Substitutions in a nanobody directed at the LktB peptidase C39 domain

The target was the peptidase C39 domain of the leukotoxin translocation ATP-binding protein LktB from Mannheimia haemolytica.

Target sequence: MEANHQRNDLGLVALTMLAQYHNISLNPEEIKHKFDLDGKGLSLTSWLLAAKSLALKAKHIKKEISRLHLVNLPALVWQDNGKHFLLVKVDTDNNRYLTYNLEQDAPQILSQDEFEACYQGQLILV

Starting nanobody, numbered sequentially along the chain: QVQLQESGGGLVQAGGSLRLSCAASGYNFIFATNGWYRQAPGKEREFVAAIGAFGRTYYADSVKGRFTISRDNAKNTVYLQMNSLKPEDTAVYYCAAFVIEDFERRTYWGQGTQVTVSS

All structures and binding outcomes described here were computed, and none was measured.

Round 1 combined A53→W in the binder's CDR2 with R105→Q in CDR3. The A53 backbone had hydrogen-bonded to target Y100 and D105, while R105 had only grazed target P107, Q108 and I109. The pair seemed to diminish predicted affinity, and the starting design remained the reference. W53 kept the backbone bonds and reached target M17 and Q20, but binder N73 lost its hold on Q20, and Q105 made no lasting contact. The bulky indole may have crowded its neighbours, although the two substitutions were not separated.

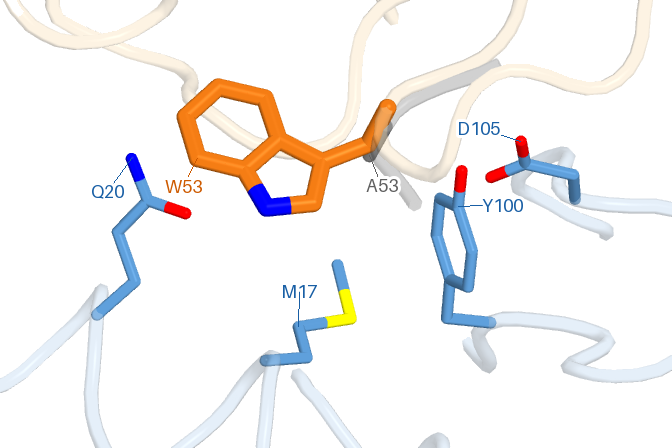
Binder A53→W with target M17, Q20, Y100 and D105, showing the old side chain in gray, the new in orange and target residues in blue. Dashes in these pictures mark polar contacts in a single prediction; the text follows the consensus of the predictions, so the two can differ.

Round 2 introduced I30→M and R56→F. Binder I30 had rested against target Q20 and Y21, and R56 had contacted the target loop at E103, Q104 and D105. By the model's reckoning, the variant bound about as well as the reference, which was retained. M30 touched only Q20, while F56 lay against target H5 and the same loop, preserving its backbone bond to D105. That bond needs no particular side chain, which may explain the tolerance.

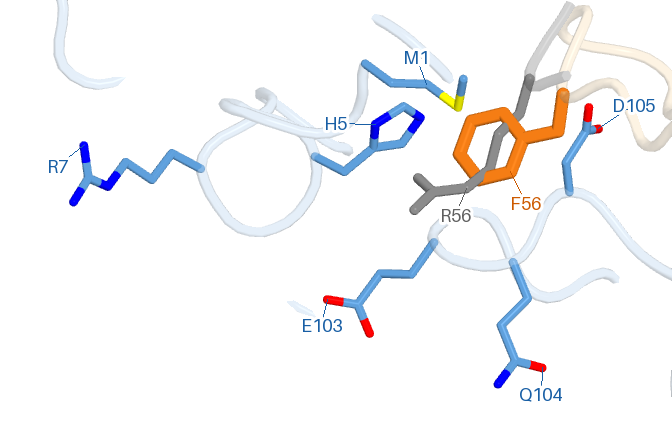
Binder R56→F with target H5, E103, Q104 and D105.

Round 3 paired G52→K with R105→H. Binder G52 had lain at the margin of target Y100 and D105, and R105 at that of target P107 to I109. Modelled engagement with the target remained steady, and neither substitution was kept. K52 packed against D105 and H105 found no stable partner, while binder A53 and R56 lost hydrogen bonds. Added packing may have offset those losses.

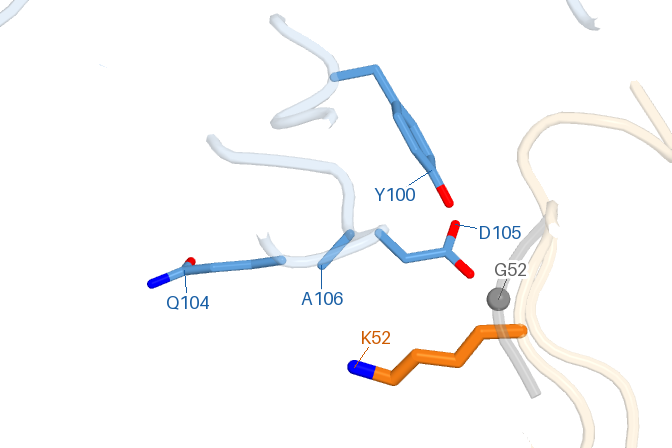
Binder G52→K with target Y100, Q104, D105 and A106.

Round 4 made A53→G alone, at the binder residue whose backbone bonded to target Y100 and D105. The substitution seemed to help predicted binding, and the variant became the reference. G53 retained both bonds, and binder F31 gained contact with target L86. Removing the methyl group plausibly gave the loop more room or backbone freedom to settle against the target.

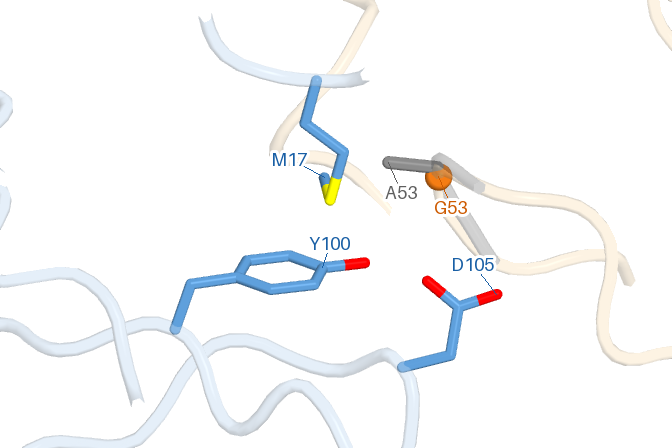
Binder A53→G with target M17, Y100 and D105.

Round 5 tested R56→K. In the new reference, binder R56 hydrogen-bonded to target Q104 and held D105 through packing and a backbone bond. With lysine, binding was expected to be comparable, and the reference stood. K56 kept the D105 contacts but not the bond to Q104, suggesting that the latter contributed little.

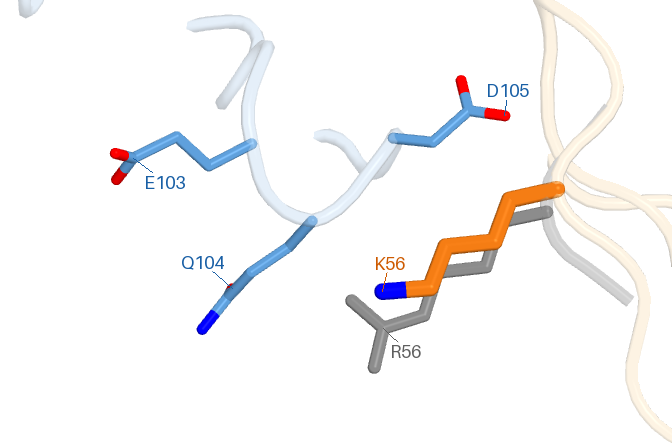
Binder R56→K with target E103, Q104 and D105.

Round 6 made R56→S, again replacing the arginine that met target Q104 and D105. This seemed to leave computed affinity intact and was not carried forward. S56 kept the backbone bond, and its hydroxyl bonded to target R7 and D105. Neither length nor positive charge appeared necessary here.

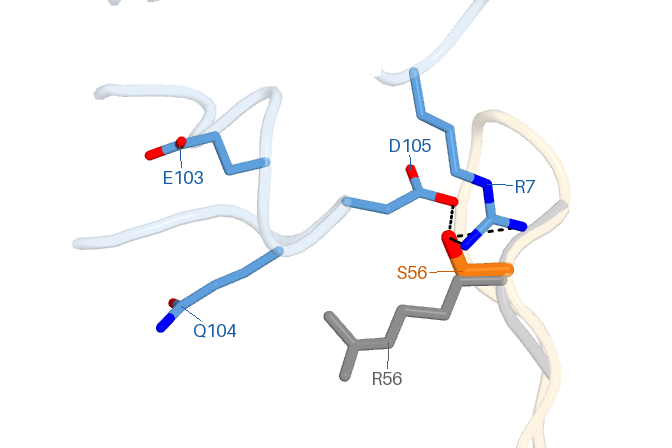
Binder R56→S with target R7, E103, Q104 and D105.

Round 7 combined G55→K and F103→I. The binder's G55 backbone had bonded to target D105, and F103 had lain across target strand residues K89 to D91, R96 to L98, and I109. The model rated the variant a far weaker binder than the reference, and it was discarded. K55 retained its bond, but I103 lost all of that packing and made only a backbone bond to R96. A shorter, branched side chain probably could not cover the surface spanned by the flat ring, although the loss of glycine may also have contributed.

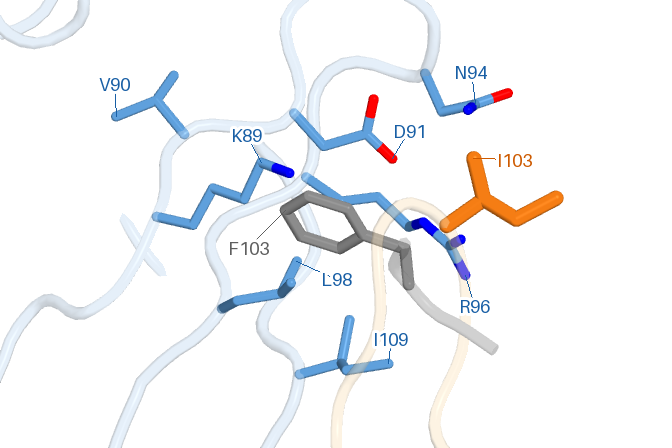
Binder F103→I with target K89, V90, D91, R96, L98 and I109.

Round 8 introduced N28→D and I100→V. Binder N28 had brushed target Y21, and I100 had packed against target L98, P107 and I109. Predicted engagement intensified slightly, and both substitutions entered the reference. D28 had no persistent contact, whereas V100 kept the same hydrophobic partners. Binder R105 gained a bond to the P107 backbone, and binder F103 lost touch with I109. Valine may have let CDR3 sit a little differently, but neither substitution could be credited alone.

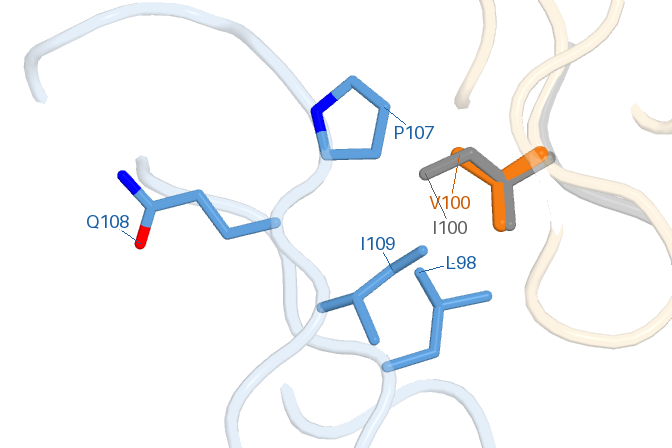
Binder I100→V with target L98, P107, Q108 and I109.

Round 9 made T57→Y, where the binder's threonine had scarcely reached target E2. Binding was predicted to be similar, and threonine was retained. Y57 rested on target A3, while binder F54 exchanged contact with target T16 for H5, Y100 and L102. Packing near a chain terminus, which is often mobile, may have been worth little.

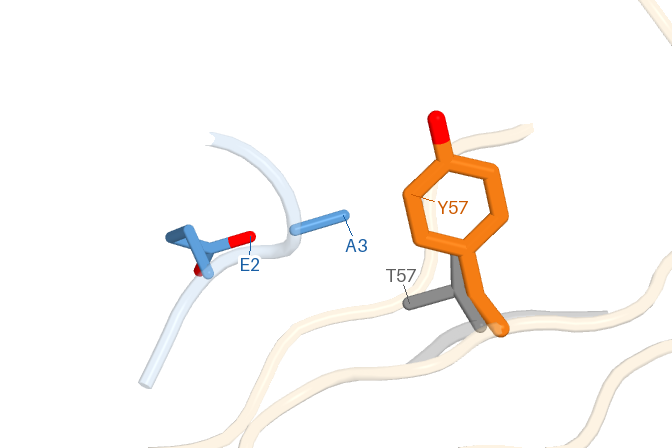
Binder T57→Y with target E2 and A3.

Round 10 tested G55→H, at a binder glycine that bonded through its backbone to target D105. The substitution appeared to lower modelled affinity and was dropped. H55 kept that bond and added one to target R7, which binder F54 and R56 also now contacted. These gains did not explain the result. The turn may favor a backbone geometry most accessible to glycine.

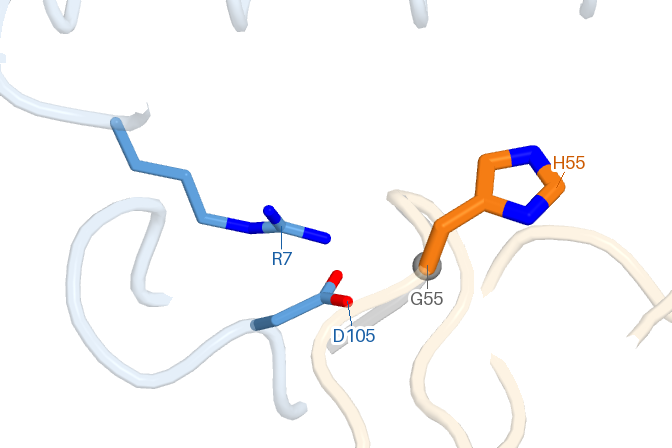
Binder G55→H with target R7 and D105.

Round 11 restored the original alanine with G53→A, where the glycine backbone had bonded to target Y100 and D105. As computed, the variant was a weaker binder than the reference, so glycine stayed. A53 kept both bonds and packed against Y100, and binder D102 gained a salt bridge to target K89. However, binder I30 and F54 lost target M17, and binder R105 lost its bond to target P107. In keeping with round 4, even a methyl group seemed enough to disturb the surrounding fit.

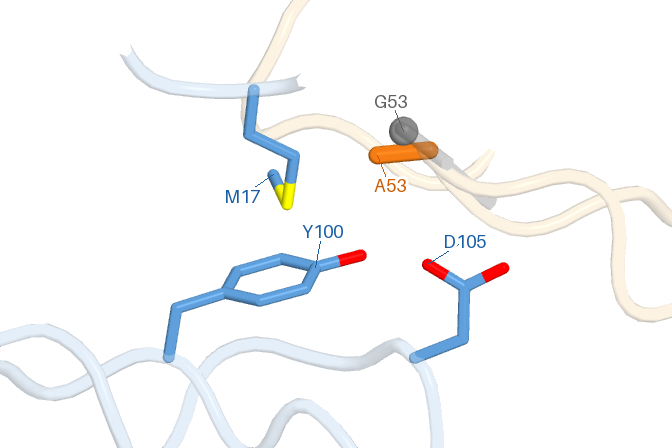
Binder G53→A with target M17, Y100 and D105.

Round 12 made F31→Y in CDR1. The phenylalanine had nestled among target M17, Y21, P74, L86, V88 and Y100. Predicted engagement faded sharply, and the reference was unchanged. Y31 lost Y21 and L86, and binder F54 lost target T16 and M17. The added hydroxyl gained no hydrogen bond to the target and was probably costly to accommodate in this largely nonpolar pocket.

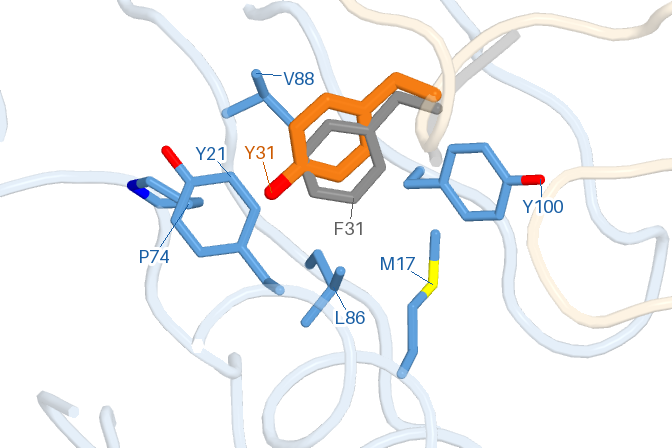
Binder F31→Y with target M17, Y21, P74, L86, V88 and Y100.

Round 13 tested F54→L. Binder F54 had touched target M1, V13, T16 and M17, with a backbone bond to D105. The change appeared to help binding in the model and was adopted into the reference. L54 kept V13, M17 and the bond, and traded M1 and T16 for packing against target Y100, L102 and D105. Leucine may have fitted better between the target's helix and the segment bound by the CDR2 backbone.

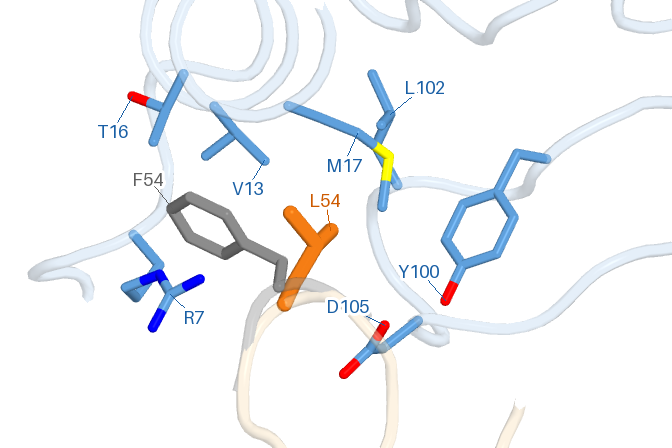
Binder F54→L with target V13, T16, M17, Y100, L102 and D105.

Round 14 made G52→T, at a binder position with only glancing contact to target Y100 and D105. Binding was expected to be comparable, and the substitution was set aside. T52 packed against and hydrogen-bonded to D105, but the backbones of binder G53, G55 and R56 lost their bonds to it. The new interaction apparently replaced existing ones without net benefit.

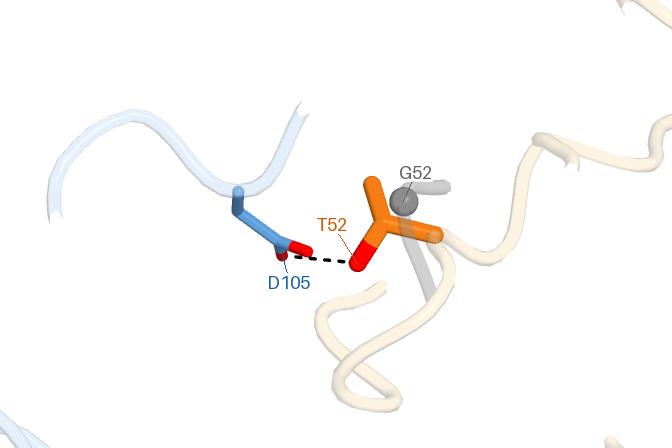
Binder G52→T with target D105.

Round 15 placed G52→K alone at the same site, on the fringe of target Y100 and D105. Predicted affinity seemed essentially unchanged, and the reference was kept. K52 lay against D105 and bonded to its backbone, while binder G55 and R56 lost their bonds to that residue. As in rounds 3 and 14, a side chain here seemed to exchange one set of contacts for another.

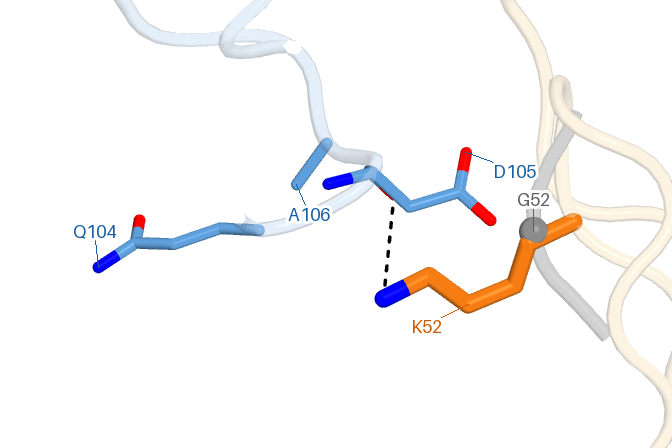
Binder G52→K with target Q104, D105 and A106.

The best design was that of round 13, carrying N28→D, A53→G, F54→L and I100→V. It was predicted to bind far better than the starting nanobody, and its interface was modelled with confidence.

Final sequence: QVQLQESGGGLVQAGGSLRLSCAASGYDFIFATNGWYRQAPGKEREFVAAIGGLGRTYYADSVKGRFTISRDNAKNTVYLQMNSLKPEDTAVYYCAAFVVEDFERRTYWGQGTQVTVSS

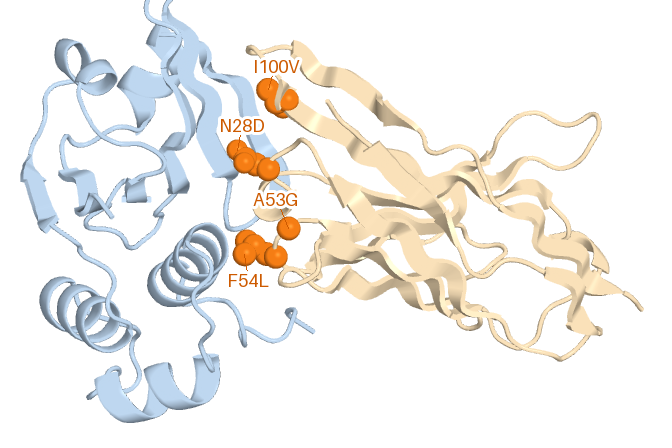
The final complex, with the target in pale blue, the binder in pale orange and side chains that differ from the start as orange spheres.

Overall, the predictions favored hydrophobic anchors in CDR1 and CDR3, together with a CDR2 backbone hydrogen-bonded to target Y100 and D105. On the binder, they favored phenylalanine at 31 for the nonpolar pocket and probably at 103 for the strand surface, glycine at 53 and 55, leucine over phenylalanine at 54, and an aliphatic residue such as valine at 100. Binder I30 and N73 on the target helix, the binder D102 salt bridge to target K89, and the binder R105 bond to target P107 completed the interface, though none was tested alone. Binder positions 52, 56 and 57 accepted other side chains without predicted gain. The models argued against a hydroxyl on the ring at 31, added bulk at 53 or 55 and, less certainly, removal of the aromatic ring at 103.